Q: The target is a DUF6455 domain-containing protein from Stappiaceae.

Its sequence is: MNWMDRLNERAELMGRMLDTIGAMKGLPGGVQADVDMETAARRCMSCQETEKCRQWLEHHEDGADAPLKDCANAILFESWLKV

The starting minibinder is: SPRLPREVKRSLIPLYFQVIFVAGGPPQIRLVLRLFAAVNNGTVREASLDEIARQASSEHVRRAVEVVRAYGRGDAAEVRRRKRALLDRMAAAQ

Folding the sequences together gives this model.
Amino acid sequence: MNWMDRLNERAELMGRMLDTIGAMKGLPGGVQADVDMETAARRCMSCQETEKCRQWLEHHEDGADAPLKDCANAILFESWLKV
Amino acid sequence: SPRLPREVKRSLIPLYFQVIFVAGGPPQIRLVLRLFAAVNNGTVREASLDEIARQASSEHVRRAVEVVRAYGRGDAAEVRRRKRALLDRMAAAQ
């Protein structure tokens, strides 16, 4: 898998995660949204658990109250749910 | 906008994240977030898109502006064409 395939996979997984947990309403908010988004992307690019993430998303197609607990962005994404 | 099906609006969500991953840092990511907000809130305006395009240093962000412009004009076929072209350009850049 080349670098662009890895990037596309992780961008898709990140977007699906945020949609699944209902965080999309919070994405434009906050004065540091651009910095936080870069941090989230960097963490997702470094993640070694993409298959666990994919399987979790498959089991939560109807939604979830919180992100996958092992997600490197779990705390950050949870903060977007409370805005 | 209310002029296009909700399916078209939702189809742009993966694109925003793909562009964010290659945008080159927070200032360019901020432009993508503005595009997302405009589409999400139904407030896509030509002058705002022109301003975002002027501030874009990333080719991919500039092309994303044009996808959103087609969306704001209610042209679903053009949204699909421009989205495909952007995806192809991002893939070719590697």

A: None of these binders has been made or tested, so every structure and binding effect is a prediction.

Q: What happens with F21Y and P26A together in the binder?

A: F21, in helix 1, nestles among target L7, R10, A11, M14, A41, C44 and M45. P26, in helix 2, meets target D34, V35 and E38. The mutant comes out behind in the prediction and is set aside. Y21 reaches only target W3, L7 and M45, A26 grazes target D34, and binder F17 loses contacts too. The hydroxyl may suit that greasy pocket poorly, and alanine covers less surface, but the two effects can't be separated.

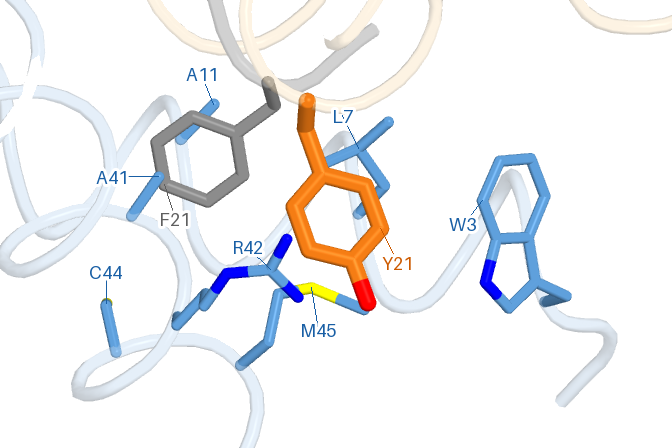
F21Y, with the old side chain gray, the new one orange, and target residues including W3, L7 and M45 blue. Here and below, any dashes link polar atoms that lie close in one sampled model; a bond that most other predictions lack is treated as absent in the text.

Q: What about K9N with F17Y?

A: Both are in helix 1. K9 has no lasting target contact, while F17 lies against target A11, M14, G15, L18, M24 and M37. The modelled interaction gets much weaker, so the parent sequence stays. No reliable bound arrangement emerges, and this pair alone can't show which mutation is responsible.

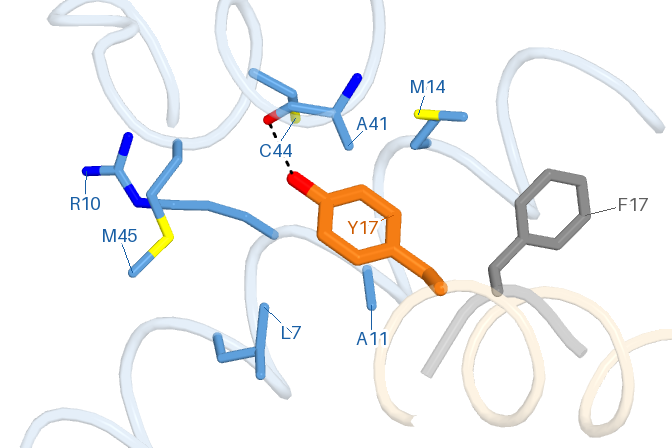
F17Y, shown with target A11, M14 and neighbors.

Q: And F17Y by itself?

A: This adds just a hydroxyl to the ring covering that largely nonpolar patch. The mutant falls far behind in the prediction and is dropped. Again the binder has no dependable placement, so F17Y is enough to do the damage here. Burying a hydroxyl without a partner may be the cost.

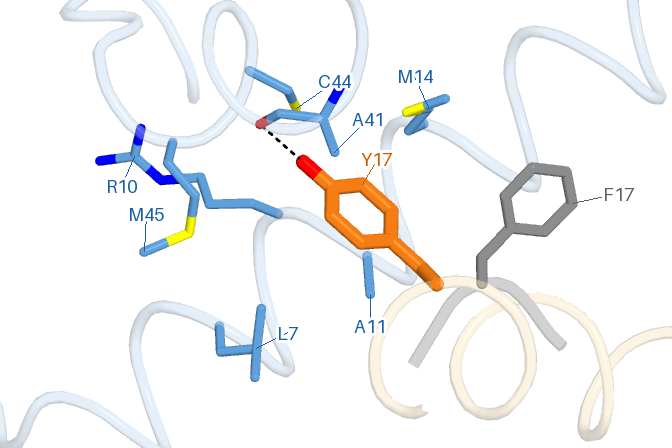
F17Y, with target residues including L7, A11 and M14.

Q: What does N40R do?

A: N40, in helix 2, has no regular partner on the target. With arginine the modelled interaction gets stronger, and N40R joins the parent sequence. R40 hydrogen-bonds to the backbone of target M24 and L27, although binder R10 loses its salt bridge to target D19. The longer side chain probably reaches carbonyls that asparagine cannot.

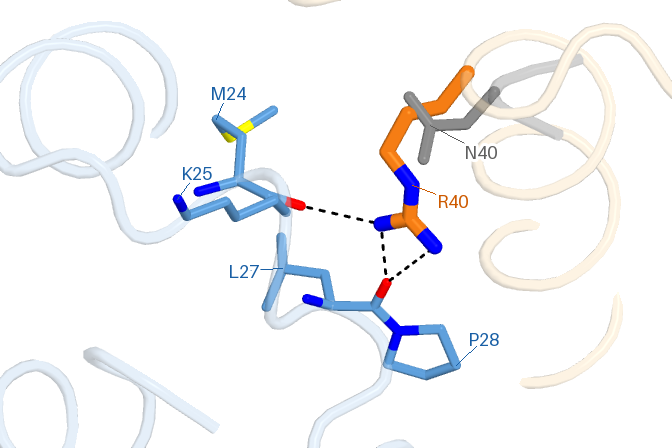
N40R beside target M24, K25, L27 and P28.

Q: With R40 in place, how do P14N and F17Y fare?

A: P14, in helix 1, makes no consistent target contact, and F17 still covers the patch around target M14 and L18. This pair comes out far behind in the prediction, and neither mutation is kept. The complex is too uncertain for contacts to be read, but the result resembles that of F17Y alone.

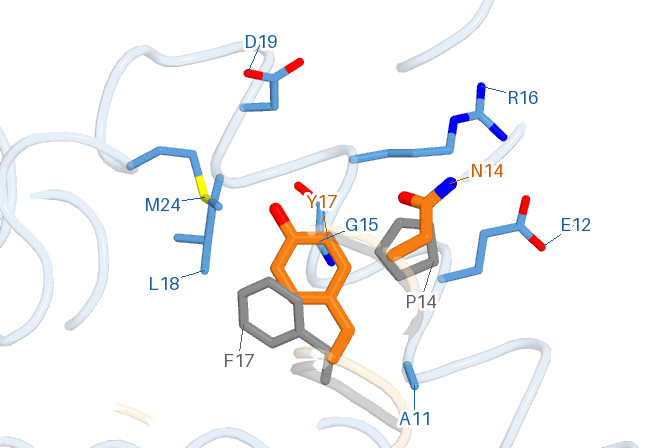
F17Y and P14N laid onto the parent sequence's pose, near target A11, G15 and L18.

Q: What about F36M?

A: F36, in helix 2, rests on target M24 and L27. Methionine comes out ahead in the prediction and is carried forward. It touches the same residues, and the salt bridge from binder R10 to target D19 returns. A flexible chain may settle against this surface more easily than a rigid ring.

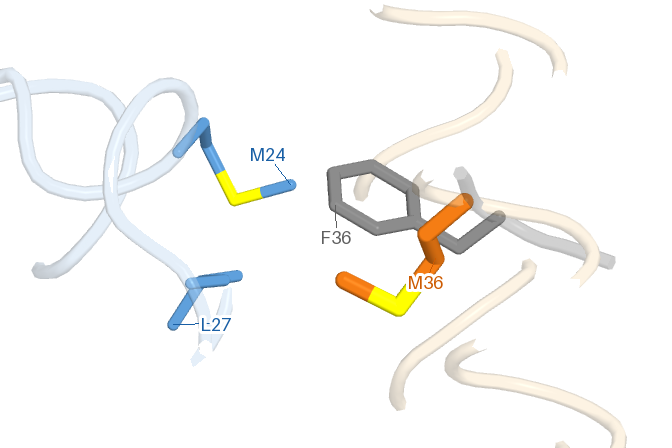
F36M next to target M24 and L27.

Q: How does F17Y behave now that the parent sequence has M36 and R40?

A: F17 starts with its familiar contacts, including target M24. The modelled interaction becomes much weaker, and phenylalanine stays. This time there is a readable structure: Y17 keeps most of the patch but loses target M24, while binder I13 loses target G15, D19 and M24. Accommodating the hydroxyl seems to disturb the neighboring turn of the helix.

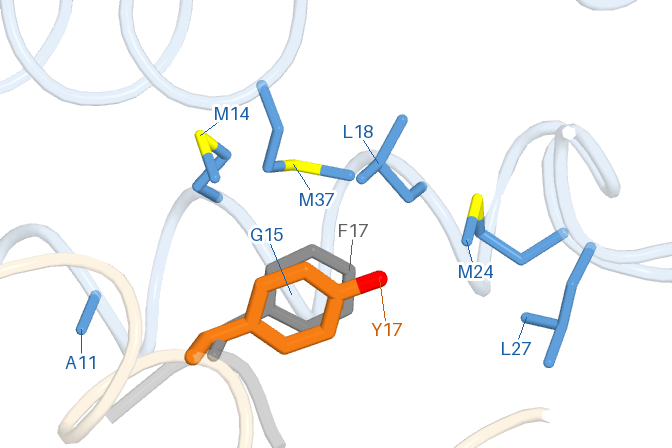
F17Y among target A11, M14, G15, L18, M24 and M37.

Q: And P14N with F17Y on this same parent sequence?

A: P14 still has no steady partner, and F17 has the same patch. The mutant comes out behind in the prediction and is not kept. N14 brushes target A11, Y17 lacks the contacts with target M24 and M37, and binder I13 and V22 lose contacts. The setback is smaller than with F17Y alone, so replacing proline may help the helix adjust in this background.

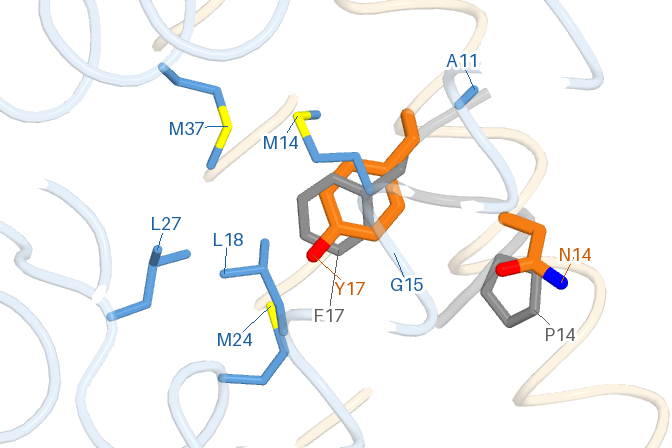
F17Y and P14N, with target A11, M14, G15 and L18.

Q: What if Y16L accompanies F17Y?

A: Y16, in helix 1, makes no sustained target contact, while F17 spans the patch from target A11 to M37. The pair comes out ahead in the prediction, and both enter the parent sequence. L16 also stays off the target, and Y17 touches only target G15 and L18. Binder Q18 gains contact with target L7 and a hydrogen bond to target N8, and binder V22 meets target W3. Meanwhile, binder R10 loses its salt bridge and binder I13 loses contacts.

Since F17Y alone does badly on the same parent sequence, Y16L makes the difference. It may let helix 1 sit differently, though its own contacts offer no explanation.

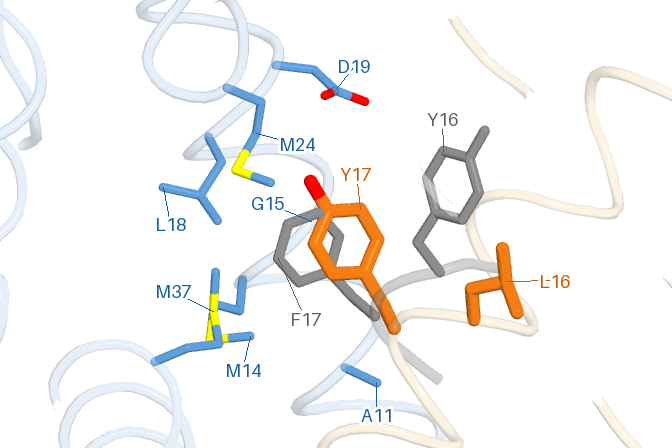
F17Y and Y16L, with target G15, L18, D19 and nearby residues.

Q: What comes of V22M with R30Y?

A: V22, in helix 1, touches target W3, and R30, in helix 2, forms a salt bridge with target D34. The modelled interaction gets far weaker, so both mutations are discarded. No trustworthy arrangement is found. Losing the charge pair is a plausible cause, but the longer methionine could contribute too.

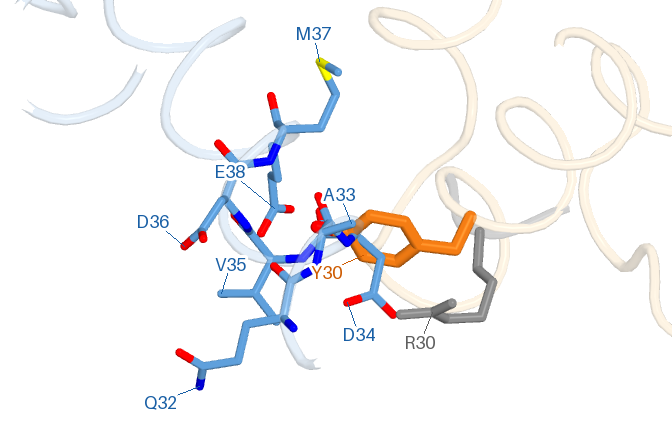
R30Y laid onto the parent sequence's pose, near target A33, D34 and E38.

Q: How about M36L?

A: By now, binder M36 only skims target M24. The prediction is essentially level, and methionine stays. Leucine makes the same glancing contact, which suggests that either medium-sized nonpolar side chain serves at this edge.

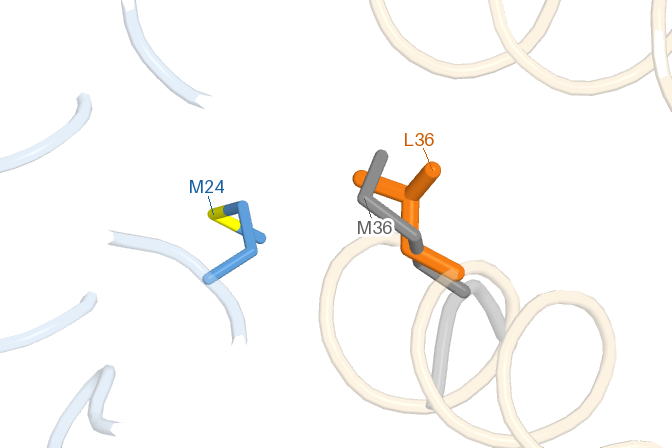
M36L beside target M24.

Q: And Q94F?

A: Q94, in the loop that ends the binder, leans on target W3. The modelled interaction is about unchanged, so the parent sequence keeps glutamine. F94 touches target W3 and M4, but binder A91 loses its contact with that methionine, so one contact may simply replace another.

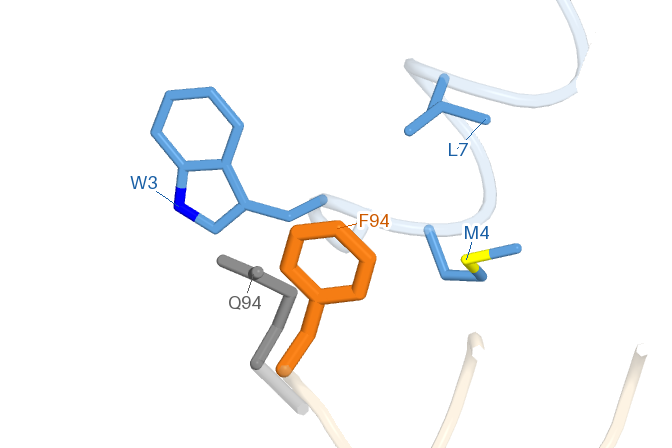
Q94F near target W3, M4 and L7.

Q: What does Y17D do?

A: Y17 lies over target G15 and L18. Aspartate puts the mutant far behind in the prediction, and tyrosine is retained. D17 touches only target A11, and binder I20, L33 and I29 each lose contact with part of the target. A short, charged side chain probably cannot replace a ring on this nonpolar surface, where it would also have to shed water.

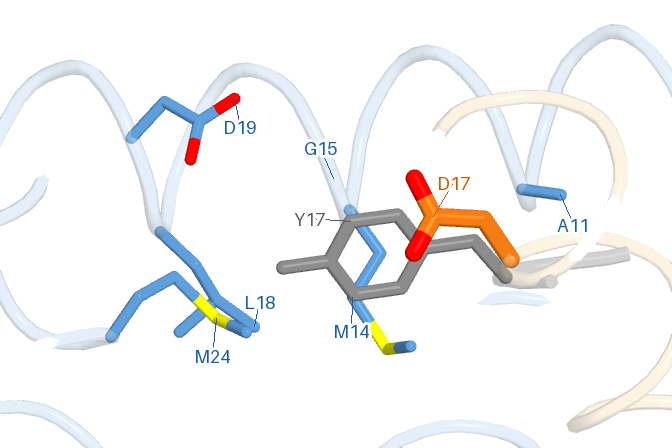
Y17D with target A11, M14, G15 and L18.

Q: What about I29P?

A: I29, in helix 2, sits against target D34, M37 and E38. The modelled interaction weakens sharply, and the mutation is dropped. P29 loses target E38 and the binder shifts, breaking the hydrogen bond from its Q18 to target N8. Proline lacks the backbone hydrogen that a helix relies on, so a local distortion may spread across the interface.

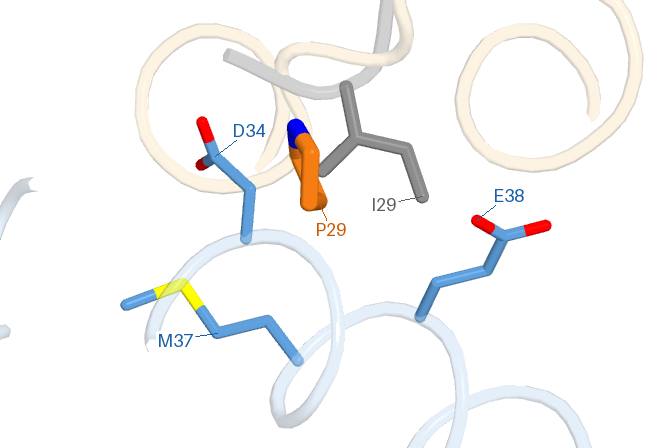
I29P against target D34, M37 and E38.

Q: How does R30E fare?

A: R30 touches target D34 and pairs with its negative charge. The mutant comes out behind in the prediction, so arginine remains. E30 still touches that aspartate, now placing like charges together, and binder I29 and L33 lose contacts with target D34 and A33, respectively. Repulsion replacing attraction is the likely reason.

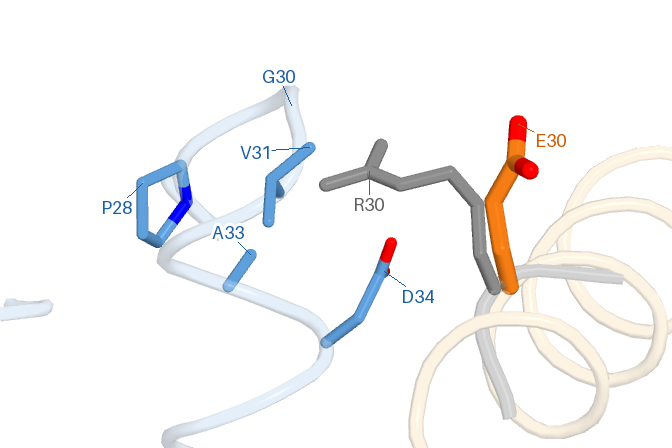
R30E near target V31, A33 and D34.

Q: And I20D?

A: I20, in helix 1, presses against target M37. With aspartate the modelled interaction is much weaker, and the parent sequence is unchanged. The binder can no longer be placed reliably. A charge probably fares poorly where a branched hydrocarbon meets methionine.

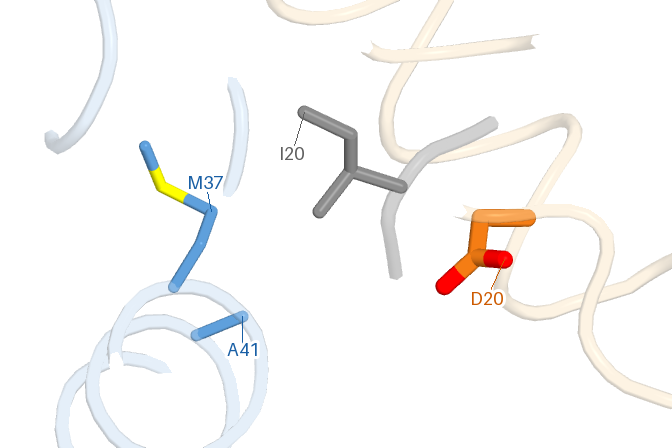
I20D with target M37 and A41.

Q: What happens with P14N and I29L?

A: P14 has no persistent target contact, while I29 meets target D34, M37 and E38. This mutant comes out ahead in the prediction and becomes the parent sequence. N14 stays clear of the target, and L29 keeps target M37 and E38. Binder L33 trades target A33 for L27, and binder Q18 touches target N8 without the hydrogen bond. Leucine may fit better, or removing proline may relax helix 1, but neither mutation can take sole credit.

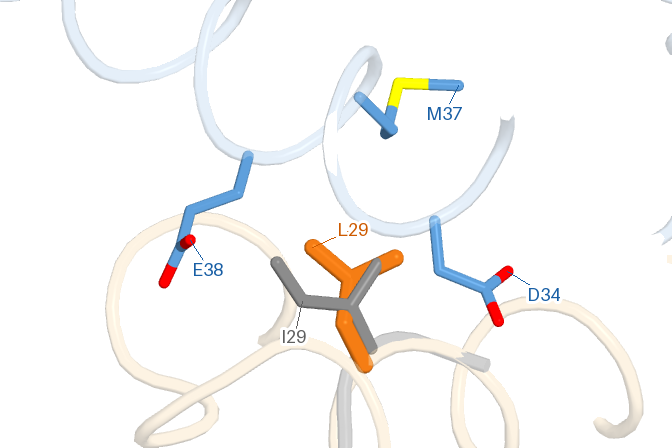
I29L beside target D34, M37 and E38.

Q: Which design is best overall?

A: The one carrying P14N, Y16L, F17Y, I29L, F36M and N40R. It comes out far ahead of the start in the prediction, with a confidently modelled interface.

Its sequence is: SPRLPREVKRSLINLLYQVIFVAGGPPQLRLVLRLMAAVRNGTVREASLDEIARQASSEHVRRAVEVVRAYGRGDAAEVRRRKRALLDRMAAAQ

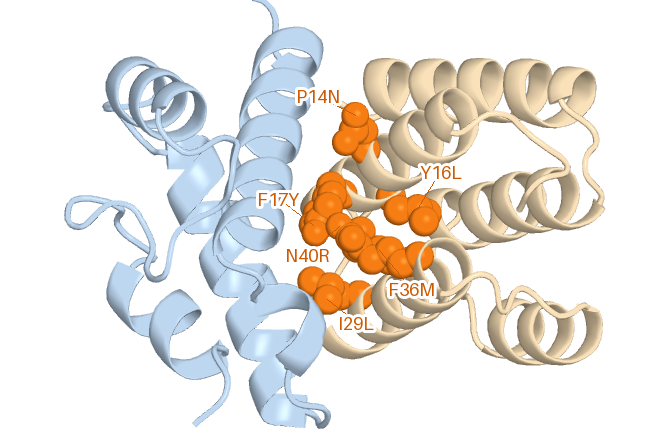
The whole final complex, with the target pale blue, the binder pale orange, and side chains that differ from the start as orange spheres.

Q: What does this target want from a binder?

A: The predictions favor a largely nonpolar face on binder helices 1 and 2. On helix 1, F21 fills the pocket around target L7, M14 and M45, I20 covers target M37, and Q18 and V22 meet target N8 and W3. Binder position 17 favors a ring over aspartate, but tyrosine comes out ahead only alongside L16.

On helix 2, P26, L29 and L33 cover the area around target M37 and E38, with positive R30 facing target D34. Arginine at binder position 40 and methionine at 36 help when introduced, though neither is a steady contact in the final model. Leucine at 36 and phenylalanine at 94 make little difference.

The predictions argue against acidic side chains at binder positions 17, 20 and 30, and against proline at 29. They also disfavor F21Y with P26A and V22M with R30Y, although those mutations are judged only as pairs.